The target was a type II toxin-antitoxin system RelE/ParE family toxin from Micrococcales: MTEHKPVQLLDGSSVVLAIVRPSGACDTQEFLRSLNFRFLARYQRYLEYLRDGVLIKSPENFRRLSLPGSAAVVFEIKVDKYRLYIVRFRSAWYATHGRVKPKDNQVNQEIKKALEIFWEGIGDVS

The starting binder was an antibody Fv: VH: EVQLVQSGAEVKKPGSSVKVSCKASGGINILYATSWVRQAPGQGLEWMGGILHINGSTNYAQKFQGRVTITADESTSTAYMELSSLRSEDTAVYYCARGPVGYVWLRIWGQGTLVTVSS VL: NFMLTQPHSVSESPGKTVTISCTRSSGSIGSNPVYWYQQRPGSAPTTVIYRNNKRPSGVPDRFSGSIDSSSNSASLTISGLKTEDEADYYCQSGGSFPTVAVFGGGTKLTVL

In silico complex, binder last:
């Protein structure tokens, strides 16, 4: 039985990861592969900031989307028209998916989607 | 944590080709690029080219354009550099190095592969 | 399209401070981040400074980097020199991929 653990987005980092669905799909990697180089490089830099505890300018490039008291807190990393959704859980960051920025009335759907992907992927499966 | 392990030393004749491998212990990471750098005996470091792991895009130093081919095989976590039409001045240690795609920082280096071109 | 020029060699006594320069031939030194590598004989290079003035984990704080726009140069400064610092040092710059990485010619540091 093959299990799909979160993958490292940065070499040697156990604290900045991407969720892999039980199917083996990694929505974050599919999103990153769709970007031109300029935007990919900016996401690389912001992910390094998260690894290193360096502040990302908020709300311009980084914003909390869900209540801070929950066990898993949803954030977005903003680059131009793109949004990468990432979940803070315990001591690590788990990217779930990315897209072109949603309409305001769709933001709650993206928060829900991020949490669904996170819990589906982080759950203990064997 | 990530280590780059290169293939062993080679002795080649002028006019032939060499293909050096570079295996990453942590696998291929799509947010990174692999570069190839050579160093002739007693000389400095010279960048040859690189490959983006996310899509396989390559870029080569003008000096090597047409003679160098850089590839990567995700399934074996290995990058390759092939240099053709070898000359004696191609005798050097060839390094692979890996860094984040947003910078030309060569953060992690392989141990180097000596290629000797002699008649 | 630019070159980076380093002194061929520098020497200094243990406990003293040395500065290695890296001068850019065209365009501004501030246009692209500068990286510094240490290379001991028989070994691969290792990073001592990245992005002008930052140290990777494990590099002692006696290593520092700086940029000087008036001389169009970068500098690596090593204070409290130790015999183990004897090595070749290379500066390197260039834009983000797919631009070309450019190395300086290298500087041999002798600690006497």
């Amino acid at each position: 039985m093959t299990e799909h653990k979160p993958v490292q987005l940065l070499d040697g980092s156990s604290v900045v990861l991407a969720i892999v669905r039980p199917s083996g799909a990694c929505d974050t990697q599919e999103f990153l592969r769709s970007l031109n180089f300029r935007f990919l490089a900016r996401y690389q830099r912001y992910l390094e900031y998260l690894r290193d505890g360096v502040l990302i300018k908020s709300p311009e490039n980084f914003r909390r989307l869900s209540l801070p008291g929950s066990a898993a807190v949803v954030f977005e990393i903003k680059v131009d028209k793109y949004r990468l959704y990432i979940v803070r859980f315990r001591s690590a960051w788990y990217a779930t998916h990315g897209r072109v920025k949603p309409k305001d009335n769709q933001v709650n759907q993206e928060i829900k989607k991020a949490l669904e992907i996170f819990w589906e992927g982080i759950g203990d499966v064997s | 944590e990530v280590q780059l392990v290169q293939s062993g030393a080679e002795v080649k004749k002028p006019g032939s080709s060499v293909k050096v491998s570079c295996k990453a212990s942590g696998g291929i990471n799509i947010l990174y690029a692999t570069s190839w750098v050579r160093q002739a005996p007693g000389q400095g470091l010279e960048w040859m080219g690189g490959i983006l792991h996310i899509n396989g895009s390559t870029n080569y130093a003008q000096k090597f354009q047409g003679r160098v081919t850089i590839t990567a095989d995700e399934s074996t976590s290995t990058a390759y550099m092939e240099l053709s039409s070898l000359r004696s001045e191609d005798t050097a240690v060839y390094y692979c190095a890996r860094g984040p795609v947003g910078y030309v920082w060569l953060r992690i280096w392989g141990q180097g592969t000596l290629v000797t071109v002699s008649s | 399209n630019f070159m980076l020029t380093q002194p061929h060699s520098v020497s200094e006594s243990p406990g003293k401070t040395v500065t290695i320069s890296c001068t850019r031939s065209s365009g501004s030194i501030g246009s692209n981040p500068v990286y510094w590598y240490q290379q001991r004989p028989g070994s691969a290079p290792t990073t001592v400074i990245y992005r002008n003035n930052k140290r990777p984990s494990g590099v002692p704080d006696r290593f520092s980097g700086s940029i000087d726009s008036s001389s169009n140069s970068a500098s690596l400064t090593i204070s409290g020199l130790k015999t183990e610092d004897e090595a070749d040092y290379y500066c390197q710059s260039g834009g983000s991929f797919p631009t070309v990485a450019v190395f300086g010619g290298g500087t041999k540091l002798t600690v006497l």

The site combined a loop, running from Val7 to Gly12 and carrying the acidic Asp11, with a largely helical surface where Leu32, Phe37 and Leu40 lay among Gln29, Arg33, Gln44, Arg45 and Glu48. Target residues appear here without a prefix, while H: and L: mark the antibody's heavy and light chains, each numbered sequentially.

Every structure and every effect on binding was inferred by computation, and none was observed. Each mutant was made from, and compared with, the best design so far, which we will call the template.

## Mutant 1: H:Pro100→Leu

We begin in CDR-H3, where H:Pro100 rested against Gln44. Leucine here was predicted to be strongly deleterious, and the model could not place the antibody reliably. Proline restricts the backbone, so it may have been holding the loop in shape.

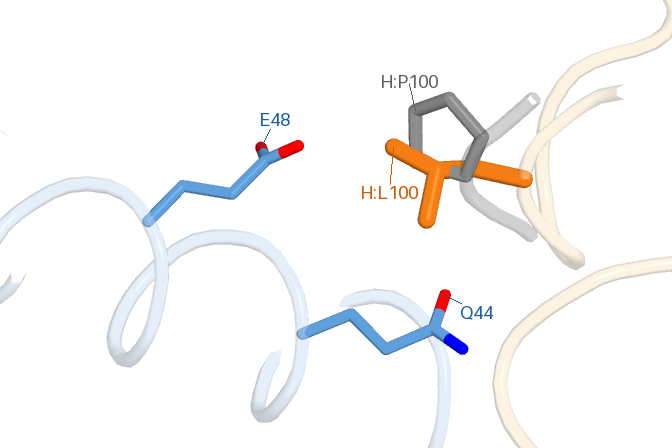
H:Pro100→Leu near Gln44 and Glu48, with the old side chain in gray, the new one in orange and target residues in blue. Dashes in these pictures mark polar contacts in a single prediction; the text counts only contacts that most of the models share.

## Mutant 2: H:Leu31→Val and H:Ile54→Leu

In CDR-H1, H:Leu31 touched Leu9, Leu40 and Gln44. In CDR-H2, H:Ile54 lay against Arg33 and Leu40, its backbone hydrogen-bonded to Arg33. The double mutant was far less likely to bind, by the model, and gave no trustworthy complex. Both mutations preserved hydrophobicity, which suggested that shape mattered, though either could have been responsible.

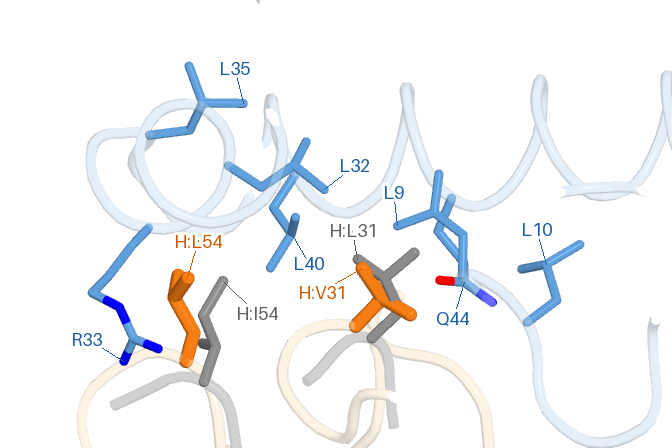
H:Leu31→Val and H:Ile54→Leu among Leu9, Leu32, Arg33, Leu40 and Gln44.

## Mutant 3: H:Ile54→Val

Next, H:Ile54 alone was shortened by a methyl group, beside Arg33 and Leu40. This was predicted to be strongly beneficial, and the mutant became the template. Valine kept the same packing partners and backbone hydrogen bond, so the contacts did not explain the gain. Perhaps a smaller side chain, still β-branched, fitted with less strain.

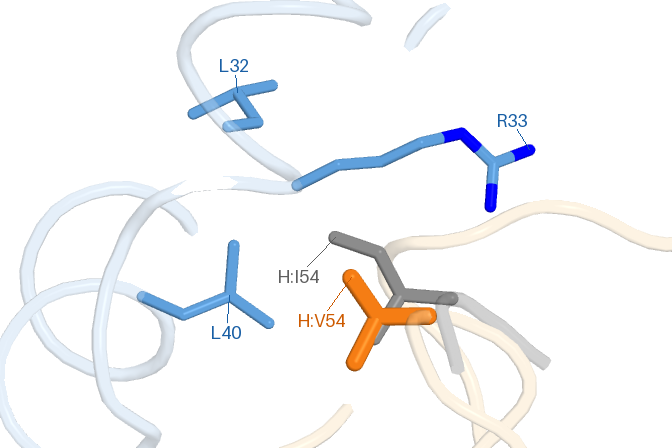
H:Ile54→Val beside Leu32, Arg33 and Leu40.

## Mutant 4: H:Thr34→Val

H:Thr34, in CDR-H1, had no persistent contact with the toxin. Exchanging its hydroxyl for a methyl was predicted to be deleterious. Valine made no lasting contact either, so any cause was presumably indirect, perhaps in how the loop was supported.

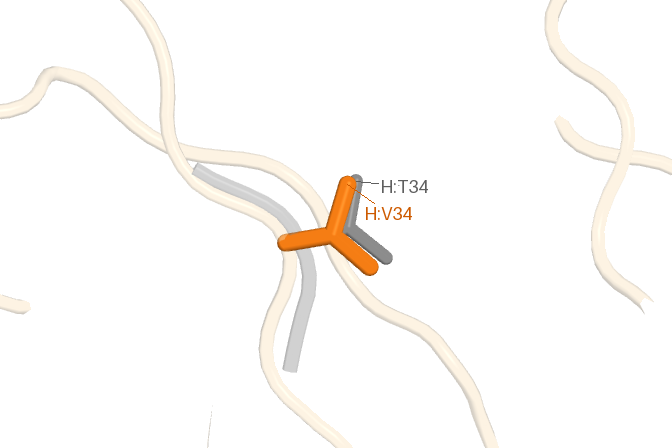
H:Thr34→Val, with no target residue near enough to be drawn.

## Mutant 5: H:Asn29→Tyr

H:Asn29, also in CDR-H1, hydrogen-bonded to Asp11 and the backbone of Leu9. By the model, tyrosine left the antibody much less likely to bind. It hydrogen-bonded to Gln8 and lay against Gln8 and Asp11, but the original bonds disappeared. Framework residue H:Val2 also lost Asp11, and H:Ile30 lost Arg33. The ring may have been too bulky to sit so near the target's loop.

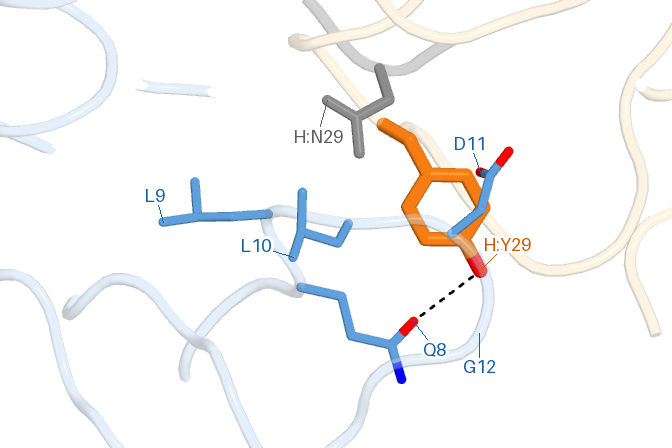
H:Asn29→Tyr beside the target's Gln8 to Gly12.

## Mutant 6: H:Val54→Phe and H:Val101→His

Here two valines were replaced by aromatic residues. H:Val54 touched Arg33 and Leu40, while H:Val101, in CDR-H3, touched Phe37, Leu40 and Gln44. The pair was predicted to be highly deleterious, and no dependable binding arrangement emerged. Crowding around Leu40 was one possible cause, and a polar histidine on a hydrophobic patch was another.

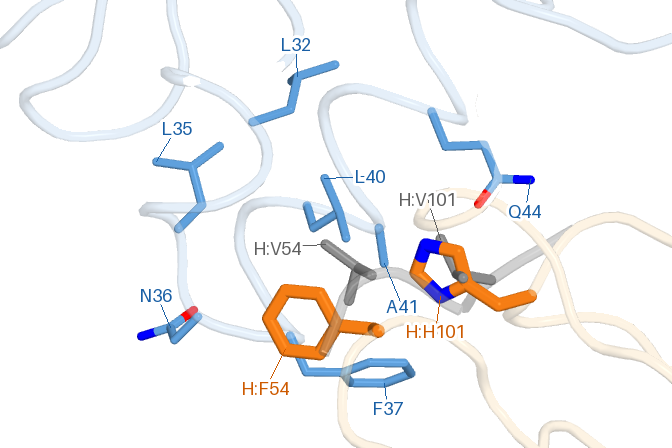
H:Val54→Phe and H:Val101→His near Leu32, Phe37, Leu40 and Gln44.

## Mutant 7: H:Leu31→Tyr

In the template, H:Leu31 nestled among Leu9, Leu32, Leu40 and Gln44. The model judged the tyrosine mutant far less likely to bind and could not settle on its position. This leucine-rich hollow probably had little room for a large ring with a polar tip.

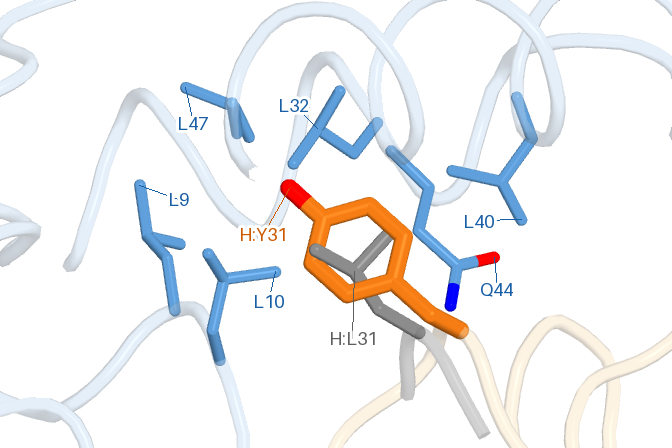
H:Leu31→Tyr among Leu9, Leu10, Leu32, Leu40, Gln44 and Leu47.

## Mutant 8: H:Leu52→Tyr and H:Arg107→Phe

H:Leu52, in CDR-H2, leaned on Phe37, and H:Arg107, in CDR-H3, grazed Asp11. Together the mutations were predicted to be deleterious. Tyrosine still met Phe37, now joined by H:Val54 and H:Asn55, but H:Phe107 found no stable partner. H:Val101 lost Gln44, and H:Tyr103 lost its hydrogen bond to Glu48. The extra packing apparently did not offset these losses and the removal of a positive charge near Asp11.

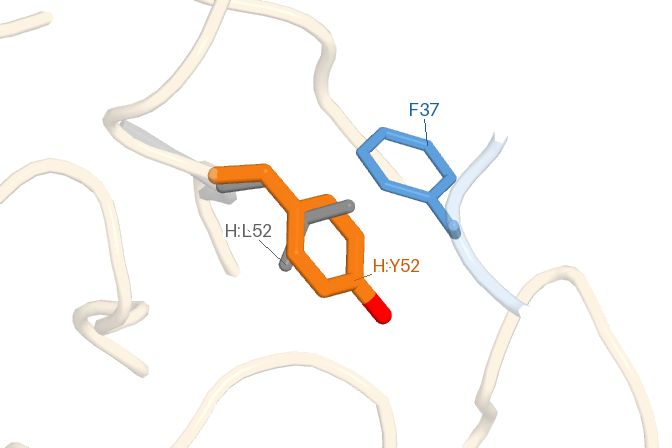
H:Leu52→Tyr beside Phe37.

## Mutant 9: H:Asn29→Met and H:Leu52→Trp

This mutant altered both H:Asn29, hydrogen-bonded to Leu9 and Asp11, and H:Leu52, next to Phe37. Binding became much less likely, by the model. Neither new residue stayed in contact with the toxin. H:Val101 traded packing against Gln44 for a backbone hydrogen bond, and L:Arg51 no longer sat near the like-charged Arg45. Lost polar bonds at H:29 or excess bulk at H:52 could have accounted for the result.

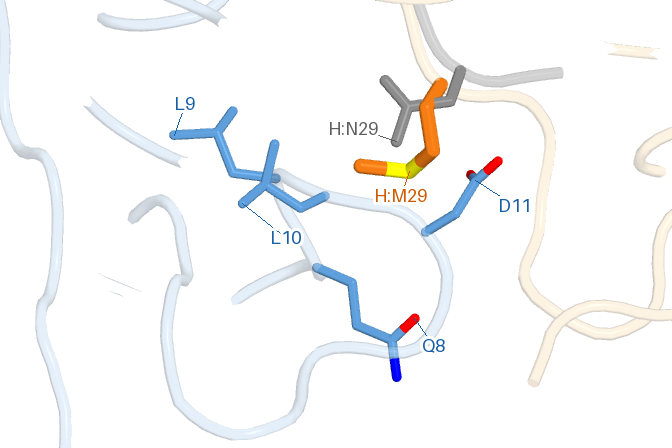
H:Asn29→Met near Gln8, Leu9, Leu10 and Asp11.

## Mutant 10: H:Ile30→Ser

H:Ile30, in CDR-H1, lay across Gln29, Leu32 and Arg33. The prediction for serine was deleterious. It only brushed Gln29, Leu32 and Leu40, suggesting that a small polar residue left useful hydrophobic surface uncovered.

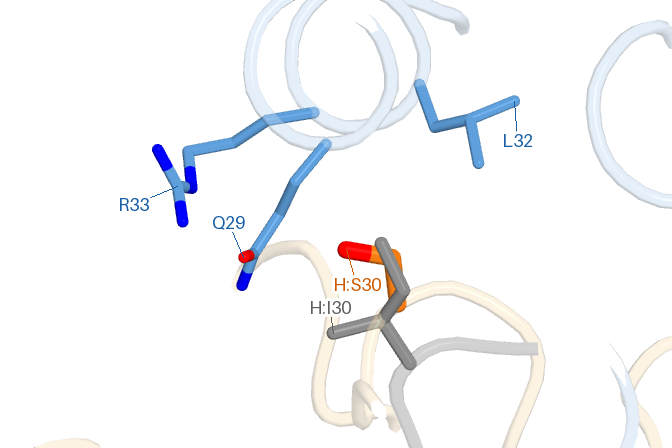
H:Ile30→Ser near Gln29, Leu32 and Arg33.

## Mutant 11: L:Phe97→Ile

On the light chain, L:Phe97 in CDR-L3 met the ring of Phe37. Its replacement was predicted to be neutral, and the template was kept. Isoleucine had no sustained contact with the toxin, and L:Arg51 again parted from Arg45. The aromatic contact seemed dispensable.

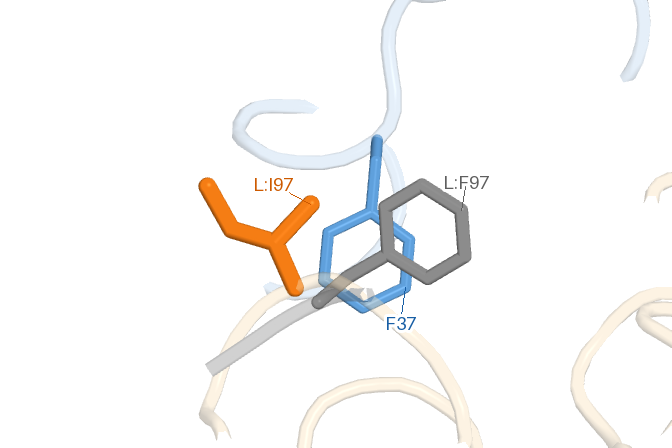
L:Phe97→Ile beside Phe37.

## Mutant 12: H:Leu52→Ile and L:Phe97→Ser

H:Leu52 and L:Phe97 both touched Phe37. Changing them together made the antibody far more likely to bind, by the model, and both mutations entered the template. H:Ile52 stayed on Phe37, while L:Ser97 made no lasting contact.

Across the interface, H:Asn29 exchanged its hydrogen bond to Leu9 for one to Gln8 and settled against Gln8 and Asp11. H:Val2 lost Asp11, and H:Ile30 lost Arg33. Reshaping the surface around Phe37 may have let the antibody reseat itself, but neither mutation could be credited alone.

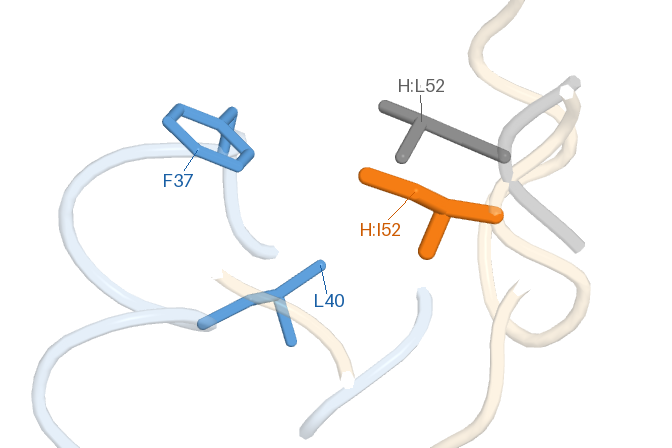
H:Leu52→Ile near Phe37 and Leu40.

## Mutant 13: H:Asn29→Ser

H:Asn29 now touched and hydrogen-bonded to Gln8 and Asp11. Serine was predicted to be beneficial and was carried forward. It let go of Gln8 but kept the hydrogen bond and packing with Asp11. Taken with the tyrosine and methionine mutants, this suggested a preference for a compact hydrogen-bond donor beside the carboxylate.

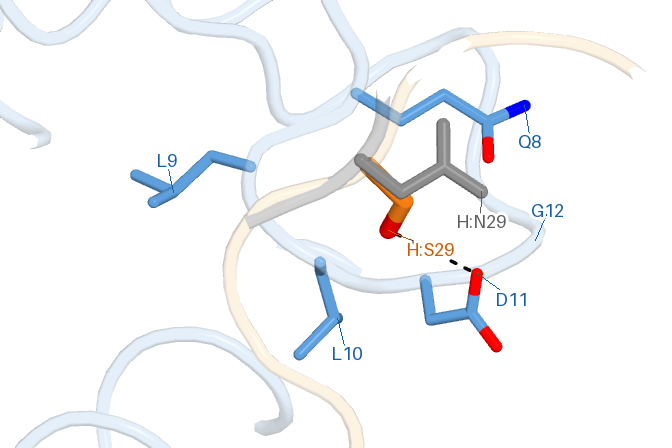
H:Asn29→Ser beside the target's Gln8 to Gly12.

## Mutant 14: H:Ile30→Glu and H:Pro100→Asn

By now H:Ile30 lay against Val7, Leu9 and Gln29, with a backbone-to-backbone hydrogen bond to Gln8. H:Pro100 still touched Gln44. The combination was predicted to be strongly deleterious.

Those contacts survived, and hydrogen bonds were added from H:Glu30 to Gln29 and from the H:Leu31 backbone to Gln44. However, H:Ile28 lost Val7 and its backbone bond to Gln8, and H:Leu31 stopped packing against Leu9. A charge among hydrophobic residues, a looser CDR-H3, or both may have been to blame.

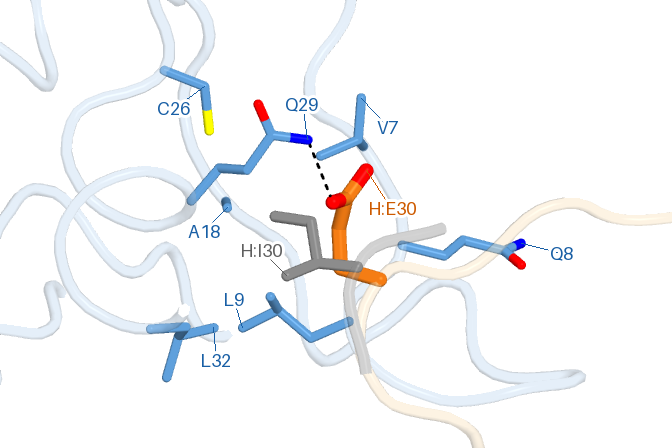
H:Ile30→Glu among Val7, Gln8, Leu9, Gln29 and Leu32.

## Mutant 15: H:His53→Arg

H:His53, in CDR-H2, had no regular partner on the toxin. With arginine there, the model found binding less likely. The longer side chain hydrogen-bonded to Gln29, H:Ser29 gained Gln8 and Leu10, and H:Val2 regained Asp11. Yet H:Ile28 again lost Val7 and Gln8, and H:Leu31 its packing with Leu9. Reaching Gln29 may have pulled CDR-H1 out of position.

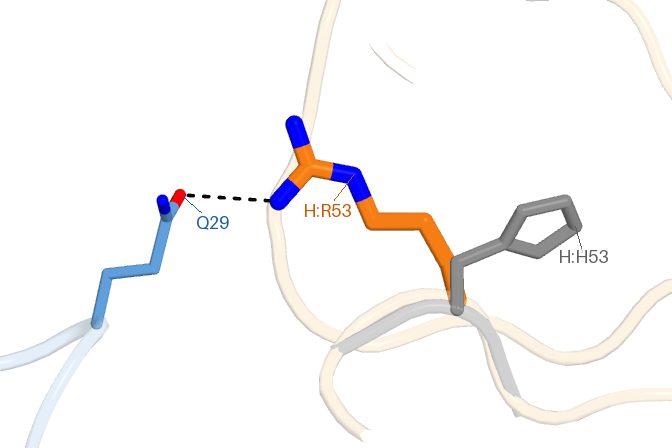
H:His53→Arg near Gln29.

## Mutant 16: H:Asn55→His

H:Asn55, in CDR-H2, rested on Arg33 and hydrogen-bonded to the backbone of Leu35. Histidine was predicted to be severely deleterious. It merely skimmed Leu32, Arg33, Leu35 and Leu40. Although H:Leu31 gained Leu40 and Gln44, H:Ile28 and H:Ile30 lost their backbone bonds to Gln8. The ring probably could not reproduce the amide's bonding geometry, with effects reaching into CDR-H1.

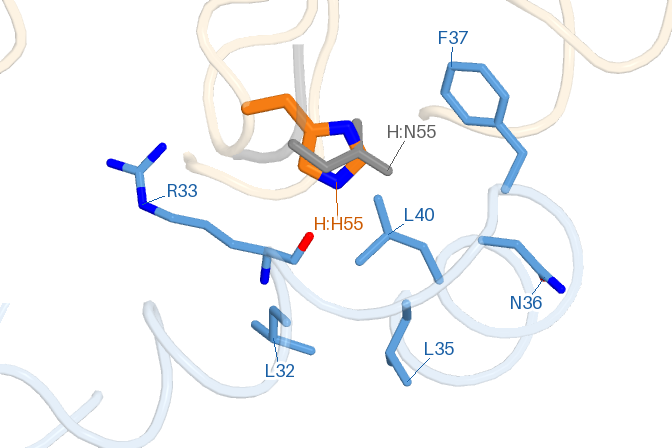
H:Asn55→His near Leu32, Arg33, Leu35 and Leu40.

## The resulting design

The best design was mutant 13, carrying H:Asn29→Ser, H:Leu52→Ile, H:Ile54→Val and L:Phe97→Ser. By the model, it was far more likely to bind than the starting antibody, and its interface was predicted with confidence.

Its sequence was: VH: EVQLVQSGAEVKKPGSSVKVSCKASGGISILYATSWVRQAPGQGLEWMGGIIHVNGSTNYAQKFQGRVTITADESTSTAYMELSSLRSEDTAVYYCARGPVGYVWLRIWGQGTLVTVSS VL: NFMLTQPHSVSESPGKTVTISCTRSSGSIGSNPVYWYQQRPGSAPTTVIYRNNKRPSGVPDRFSGSIDSSSNSASLTISGLKTEDEADYYCQSGGSSPTVAVFGGGTKLTVL

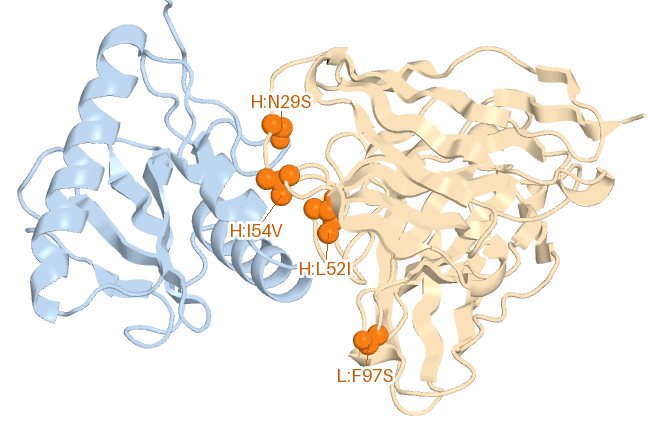
The final complex, with the target in pale blue, the binder in pale orange and side chains that differ from the start as orange spheres.

So what did this toxin want from a binder? Along its loop, the predictions favored backbone pairing, with H:Ile28 and H:Ile30 bonded to Gln8 and H:Leu31 to Leu9, while their aliphatic side chains covered Val7, Leu9 and Leu32. At Asp11 they favored a small donor, H:Ser29, accompanied by packing from H:Tyr32 and salt bridges from H:Arg98 and H:Arg107.

On the helical surface, they favored modest, branched hydrophobic residues at H:52, H:54 and H:101 around Phe37 and Leu40, with proline retained at H:100 against Gln44. The amide of H:Asn55 held the Leu35 backbone, and framework residue H:Glu74 paired with Arg33. No aromatic ring was needed at L:97.

The predictions argued against rings at H:29, H:31 and H:55 and against a small polar residue at H:30. Less directly, through double mutants, they also discouraged rings at H:52, H:54 and H:101 and a charge at H:30. Finally, they favored keeping the backbone pairing with Gln8 over adding side-chain contacts at its expense.